Designing an antibody Fv against an archaeal PIN domain-containing protein

We start with an antibody Fv, a pair of heavy and light variable domains, that has no reliably predicted way of sitting on its target, a PIN domain-containing protein from Archaea. Every structure and outcome here is computed, and none has been checked by experiment.

Here is the target: MGMVMSSQAYIIDPTVLLLYFIGNEDAKTVVENIIEEHAYGYILEPMLVELFQKMVEYFGYTVASSRLEAIKNSNIRLINVDFELIRDAGRIKASNPSMPMVYAYMIALAKKFNATIVTADTRFRVSNINIKIEYINIE

And here is the starting design: VH: EVQLVESGGGLVQPGRSLRLSCAASGFTFSNYVMHWVRQVPGKGLEWVSGIYPNSGAKGYVKSVKGRFTISRDNAKNSLYLQMNSLRAEDTALYYCVKDGSVGWFKKGFTSWGQGTLVTVSS VL: DIQMTQSPSTLSASVGDRVTITCRASQSIDDNLAWYQQKPGKAPKFLIYKASNLERGTPSRFSGSGDGTEFSLTISSLQPDDFATYYCLEVNSYPYTFGQGTKVEIK

Modelled complex:
Amino acid sequence: MGMVMSSQAYIIDPTVLLLYFIGNEDAKTVVENIIEEHAYGYILEPMLVELFQKMVEYFGYTVASSRLEAIKNSNIRLINVDFELIRDAGRIKASNPSMPMVYAYMIALAKKFNATIVTADTRFRVSNINIKIEYINIE
Amino acid sequence: EVQLVESGGGLVQPGRSLRLSCAASGFTFSNYVMHWVRQVPGKGLEWVSGIYPNSGAKGYVKSVKGRFTISRDNAKNSLYLQMNSLRAEDTALYYCVKDGSVGWFKKGFTSWGQGTLVTVSS
Amino acid sequence: DIQMTQSPSTLSASVGDRVTITCRASQSIDDNLAWYQQKPGKAPKFLIYKASNLERGTPSRFSGSGDGTEFSLTISSLQPDDFATYYCLEVNSYPYTFGQGTKVEIK
Repeated sequence: MGMVMSSQAYIIDPTVLLLYFIGNEDAKTVVENIIEEHAYGYILEPMLVELFQKMVEYFGYTVASSRLEAIKNSNIRLINVDFELIRDAGRIKASNPSMPMVYAYMIALAKKFNATIVTADTRFRVSNINIKIEYINIE
Repeated sequence: EVQLVESGGGLVQPGRSLRLSCAASGFTFSNYVMHWVRQVPGKGLEWVSGIYPNSGAKGYVKSVKGRFTISRDNAKNSLYLQMNSLRAEDTALYYCVKDGSVGWFKKGFTSWGQGTLVTVSS
Repeated sequence: DIQMTQSPSTLSASVGDRVTITCRASQSIDDNLAWYQQKPGKAPKFLIYKASNLERGTPSRFSGSGDGTEFSLTISSLQPDDFATYYCLEVNSYPYTFGQGTKVEIK
């Protein structure tokens, strides 16, 4: 019998990475599984702007830069916006007009990669779309 | 259990200085934004100042900017407020406050000390 | 700066009454609003975060609602322990701003 690893895939909200760096246990479990190659992890690359801003506010520029570089060099895959993703996210937002654009992109990515969205943002909710969302408790 | 214990209040004349201290325990102090909030006895609450855990980023209400300096010592789990050029309108009970917020998740002031009274009077 | 206007300033009520306190922001704060209860001689007690989420230990008779500029705190059936002053706080942007308070007192 060969070892067949059931690969969990995540679309990572930057809130989870910030919680990881602060030492949140639930965020550590998810992020360390990705770093240790027990799961796949994807993040929409433009969202790293907001992560960097928050890391500078909390940790200062030097530490924030080092952590951003660590993310770049990790197993976390950085996903660019292309026209296919724009179309897919646009379709989702047309059906959910009040949804923030970023949520629509993350949902489109979750569908593309058959992945679970992992987030600490409890406002990230969808009632009419069949995707998995895992919420990180900030406690 | 989160505990915040303020000290350093007292009676001072206008134009003088005081330094407030807050000893924190029961949480990882170096992970949280900390604040000072004041309340004139029998009146409402006013946010005075806040400081980020490690970056040194800080803010102040307009009426104290340039006169008050917030600081923290994470090794001692301590928050400070240096209050210079004190005015009668600075008379208040000063609370040390833990911000429960983490990044984008804005929660609010989840834990409060009992306050230290500053009276500025000639 | 965001201005928070809280109403009423004072509210007289009896045990068992449903009471509602409102807070209005001068600009949108999304759901970045907290509610506090304060009794004389005590520090404020944290009740509600993100407009509608009860903090651990807050009795279920408390509820919060609102998004944008209009918010409310409701006590479904007022209890003797609920006579206090209530404050809203916006945590959207610095400087953070409290409402002026609502004193709930026995009728």

Binder residues carry H: for the heavy chain or L: for the light chain, and residues without a prefix belong to the target. Numbering runs sequentially along each chain rather than following an antibody scheme.

Trial 1. We begin in CDR-H2, the second binding loop of the heavy chain, with H:Y52W/H:P53R, and the design ranks worse. One mutation enlarges an aromatic ring, and the other swaps a rigid proline for a long, positive side chain. Neither version settles convincingly on the target, so contacts cannot tell us why.

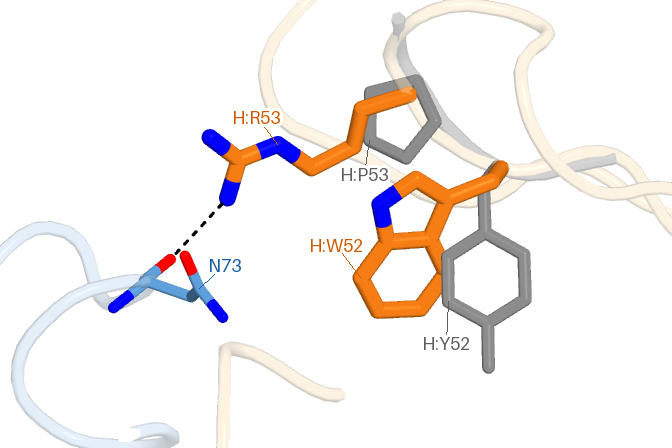
H:Y52W/H:P53R near target Asn73, with the old binder laid onto the new pose, old side chains in gray, new ones in orange and the target in blue. Only one of the repeated predictions is pictured each time, with dashes for its possible hydrogen bonds; the discussion ignores those that don't recur across predictions.

Trial 2. With L:R56Y, in CDR-L2, predicted affinity stays about level. Trading a positive charge for an aromatic ring leaves the placement uncertain, and we keep the starting design.

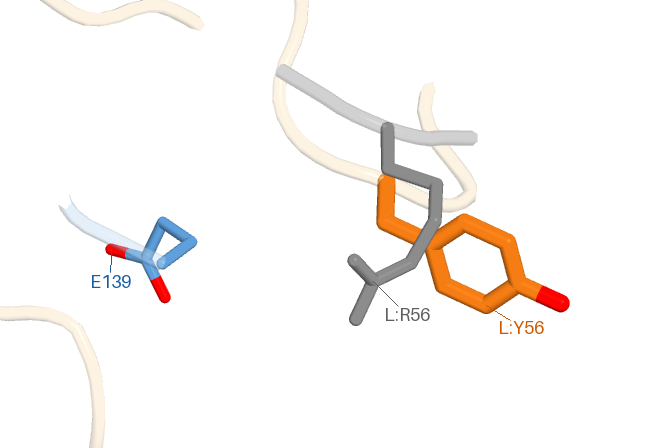
L:R56Y with target Glu139.

Trial 3. Next comes H:N54V/H:F105L, and the modelled interaction gets far stronger. We now have a pose we can read. In CDR-H2, H:Val54 rests against Phe59 and makes a backbone-to-backbone hydrogen bond with Tyr58. In CDR-H3, H:Leu105 sits among Thr15, Ala120 and Ile138. Aliphatic side chains plausibly suit these largely nonpolar patches, though we cannot divide the credit between them. Both mutations go forward.

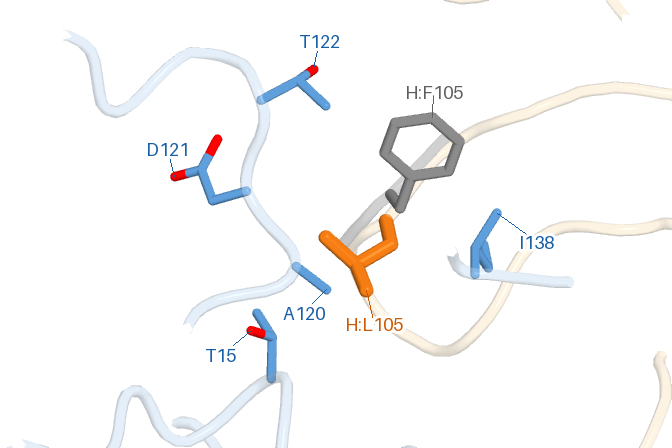
H:F105L among target Thr15, Ala120, Asp121, Thr122 and Ile138.

Trial 4. On that background, H:Y32V/H:W104I makes predicted affinity fall sharply. Beforehand, H:Tyr32 in CDR-H1 only grazes Ile22, whereas H:Trp104 in CDR-H3 lies against Pro14, Thr15, Leu18, Glu50, Leu51 and Lys54. Afterwards there is no dependable pose. Losing the broad indole ring is the likelier cause, since isoleucine cannot cover as much surface, but the pair does not prove it.

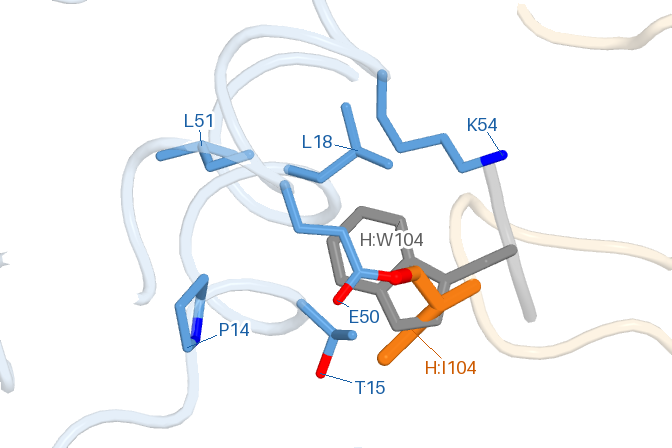
H:W104I with target Pro14, Thr15, Leu18, Glu50, Leu51 and Lys54.

Trial 5. The pair H:L105S/L:D31Y ranks far worse than the best design so far. A small, polar serine replaces the leucine that meets Thr15, Ala120 and Ile138. In CDR-L1, tyrosine removes the charge that lets L:Asp31 form a salt bridge with Arg123. Either loss could explain why the binder no longer has a clear position.

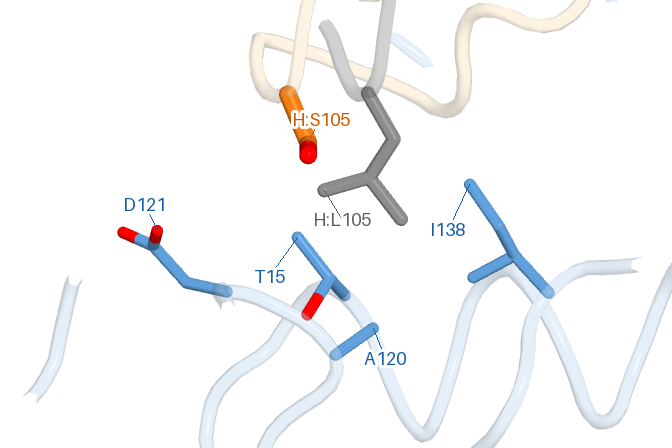
H:L105S with target Thr15, Ala120, Asp121 and Ile138.

Trial 6. Now take H:Y32W/H:A57K, where predicted affinity rises. H:Trp32 leans on Ile22, which the tyrosine hardly reached. In CDR-H2, H:Ala57 had no consistent partner, while H:Lys57 just reaches the target's Glu57. A larger nonpolar surface and a complementary charge could each help, and we carry both forward.

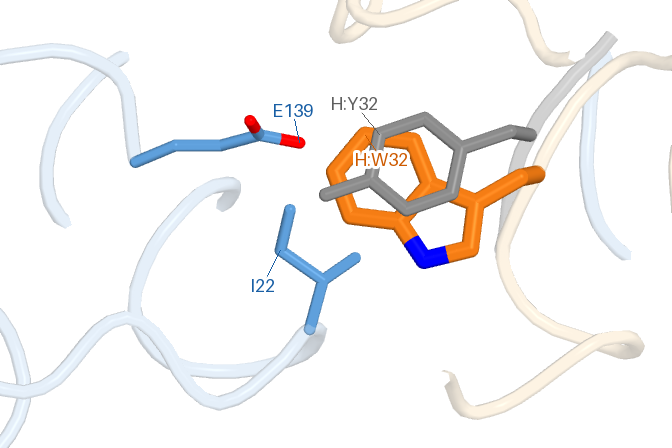
H:Y32W with target Ile22 and Glu139.

Trial 7. With H:N31I/L:D31N, in the first loop of each chain, the modelled interaction gets much weaker. H:Ile31 touches Ile22 as the asparagine did, and L:Asn31 only brushes Arg123, as the aspartate does in this background. Elsewhere, H:Pro53 loses contact with Phe59. Removing a polar amide or a negative charge may matter, but these modest contact changes do not explain so large a drop.

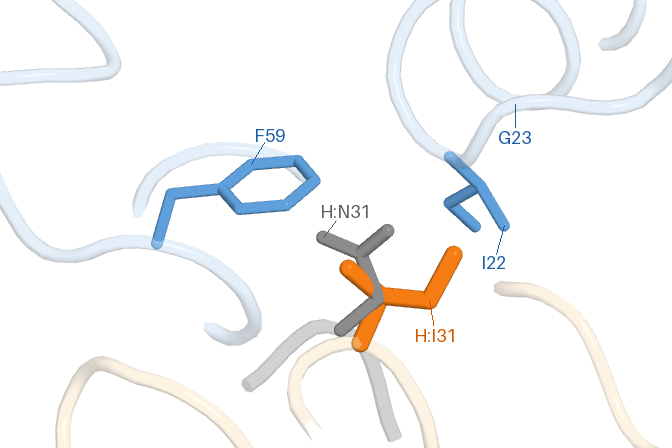
H:N31I with target Ile22, Gly23 and Phe59.

Trial 8. The single mutation H:V102W, in CDR-H3, ranks worse. The valine nestles against Leu18, Leu19 and Ile22. Tryptophan keeps Leu18 and Ile22 and reaches Tyr58 and Phe59, but gives up Leu19. A compact fit on this helical patch seems to be worth more than a wider reach.

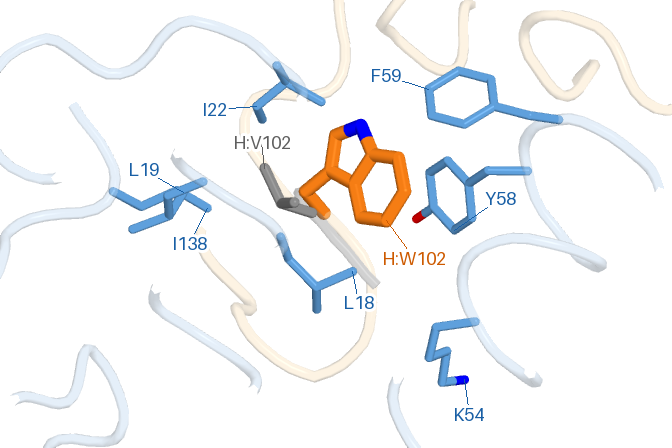
H:V102W with target residues including Leu18, Leu19, Ile22, Tyr58 and Phe59.

Trial 9. For H:S55P/H:G103A, predicted affinity falls. H:Ser55 hydrogen-bonds to the backbones of Glu57 and Tyr58, and proline, with neither a hydroxyl nor a backbone NH, loses both bonds. H:Ala103 keeps the glycine's backbone hydrogen bond to Tyr58 and adds packing against Lys54 and Tyr58. Nearby, H:Val54 gains contact with Tyr58 and H:Lys57 with Glu57, while H:Trp104 leaves Pro14. The lost hydrogen bonds may outweigh the new packing, although the alanine could also be costly.

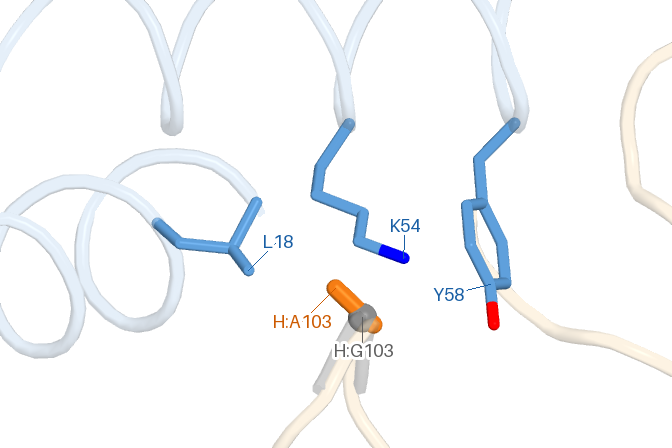
H:G103A with target Leu18, Lys54 and Tyr58.

Trial 10. Within CDR-H3, H:S101V/H:G103Q ranks far worse. H:Ser101 only skims Tyr58, whereas the valine meets Leu19 and Ile138. H:Gln103 loses the hydrogen bond to Tyr58 and finds no lasting replacement. H:Lys106 picks up Ile138 and a salt bridge to Glu139, but H:Lys107 loses its own bridge to Glu139, H:Val102 leaves Leu19, and H:Trp104 leaves Leu51. It looks as though the whole loop shifts into a poorer fit.

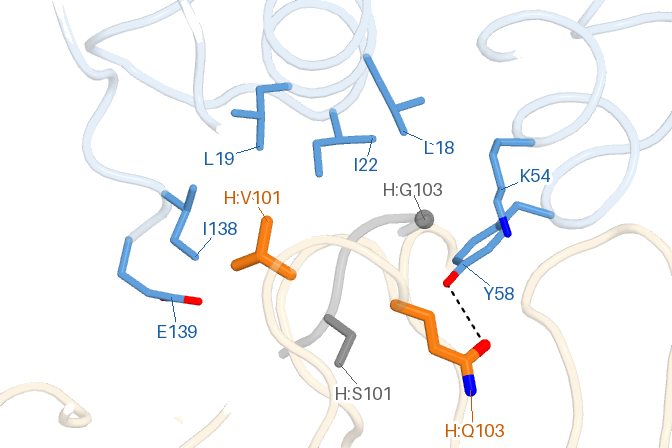
H:S101V/H:G103Q with target residues including Leu19, Tyr58, Ile138 and Glu139.

Trial 11. Further along that loop, H:K107L makes the modelled interaction stronger. The lysine lies against Ile138 and pairs with Glu139, and leucine keeps only the Ile138 contact. How can giving up a salt bridge help? Charged groups pay a price for shedding water, and leucine may simply be the better neighbour for an isoleucine. This becomes the best design so far.

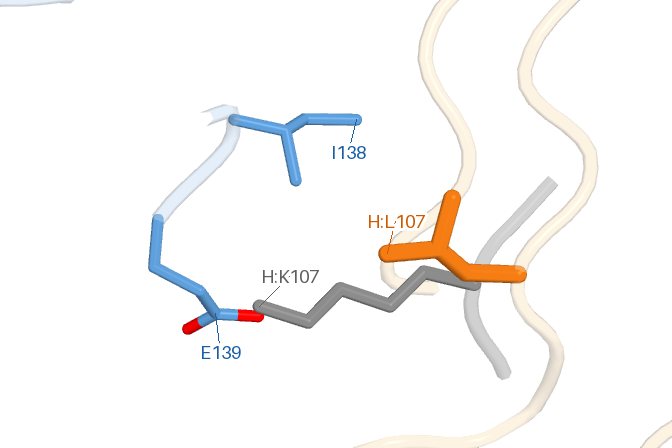
H:K107L with target Ile138 and Glu139.

Trial 12. With H:P53V/H:G103Q, predicted affinity falls steeply. Before the change, H:Pro53 sits against the rings of Tyr58 and Phe59, and the H:Gly103 backbone bonds to Tyr58. The variant cannot be placed with confidence. Proline and glycine both have unusual backbone preferences, so either replacement might reshape a loop beside Tyr58.

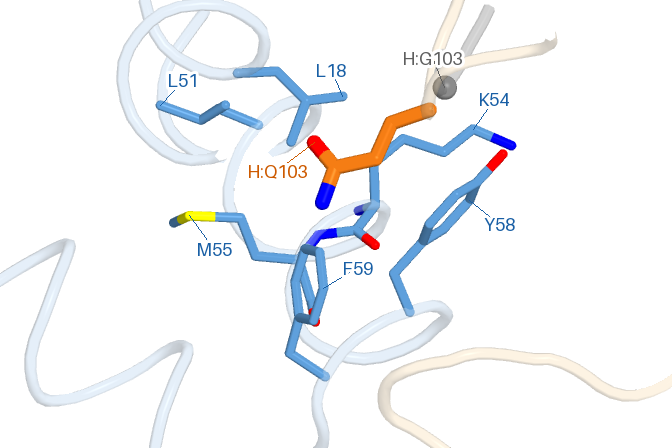
H:G103Q, with the variant laid onto the earlier design's pose, among target Leu18, Leu51, Lys54, Met55, Tyr58 and Phe59.

Trial 13. On its own, H:G103S ranks far worse. The glycine's hydrogen bond to Tyr58 gives way to a model with no trustworthy pose, and here we can blame a single mutation. The loop probably needs glycine's small size or backbone freedom, which also fits the losses in the variants carrying alanine or glutamine here.

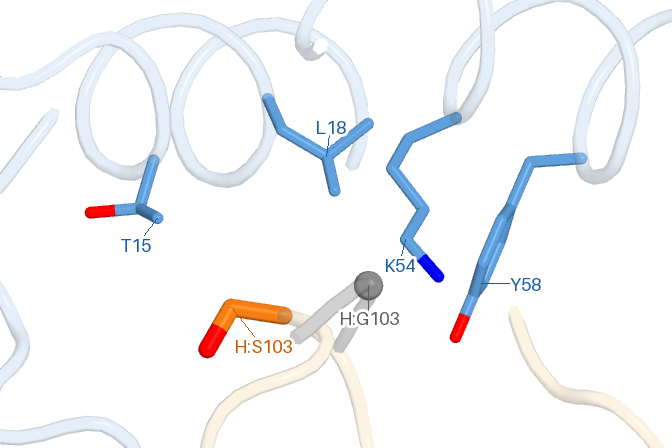
H:G103S with target Thr15, Leu18, Lys54 and Tyr58.

Trial 14. Under H:K57A/H:V102I, the modelled interaction gets much weaker. In the best design so far, H:Lys57 forms a salt bridge with Glu57, and alanine offers nothing in its place. H:Ile102 keeps Leu18 and Leu19 but trades Ile22 for Ile138. Meanwhile H:Ser101 gains a backbone hydrogen bond to Tyr58, and H:Pro53 slips off Phe59. From this pair alone, either mutation could be responsible.

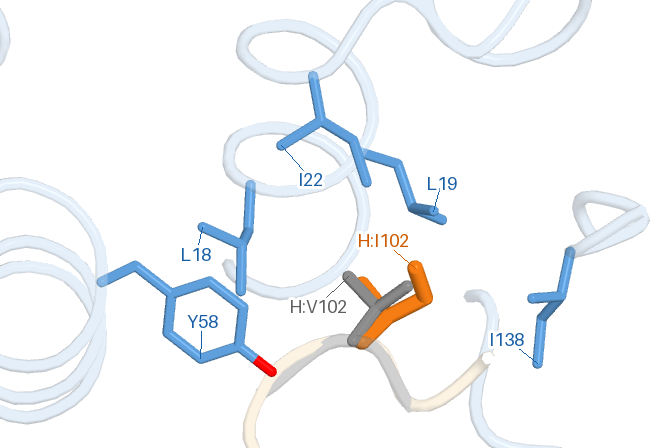
H:V102I with target Leu18, Leu19, Ile22, Tyr58 and Ile138.

Trial 15. With H:K57A by itself, predicted affinity again falls a long way. The salt bridge to Glu57 disappears, as does the hydrogen bond from H:Tyr52 to that glutamate, suggesting that the lysine supports a small polar network. Its removal could account for the previous trial, so the effect of H:V102I remains open.

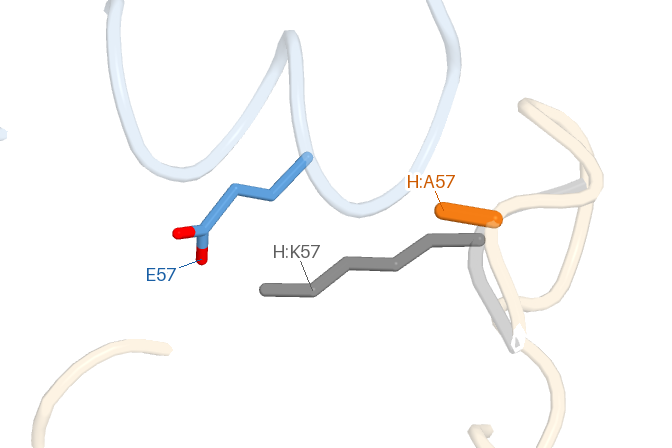
H:K57A with target Glu57.

The best design overall is therefore the one from trial 11, carrying H:Y32W/H:N54V/H:A57K/H:F105L/H:K107L and an unchanged light chain. It ranks far better than the start, although its interface is predicted with only moderate confidence.

Here is its sequence: VH: EVQLVESGGGLVQPGRSLRLSCAASGFTFSNWVMHWVRQVPGKGLEWVSGIYPVSGKKGYVKSVKGRFTISRDNAKNSLYLQMNSLRAEDTALYYCVKDGSVGWLKLGFTSWGQGTLVTVSS VL: DIQMTQSPSTLSASVGDRVTITCRASQSIDDNLAWYQQKPGKAPKFLIYKASNLERGTPSRFSGSGDGTEFSLTISSLQPDDFATYYCLEVNSYPYTFGQGTKVEIK

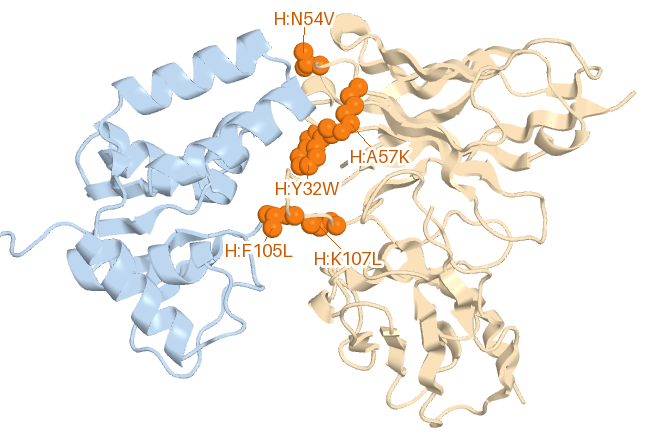
The whole final complex, with the target in pale blue, the binder in pale orange and the side chains that differ from the start as orange spheres.

So what does this target want? In CDR-H3, the predictions favor nonpolar side chains of particular sizes: compact H:Val102 on Leu18, Leu19 and Ile22, broad H:Trp104 spanning from Pro14 and Thr15 to Glu50, Leu51 and Lys54, and H:Leu105 and H:Leu107 around Ile138. In CDR-H2, they favor H:Pro53 and H:Val54 against Phe59, hydrogen bonds from H:Tyr52 and H:Ser55, and positive H:Lys57 opposite Glu57. H:Asn31 and H:Trp32 at Ile22, and negative L:Asp31 at Arg123, round out the interface, though the evidence for them comes only from paired mutations.

The clearest things to avoid, according to the predictions, are adding a side chain at H:Gly103, trimming H:Lys57 to alanine and putting a bulky ring in place of H:Val102.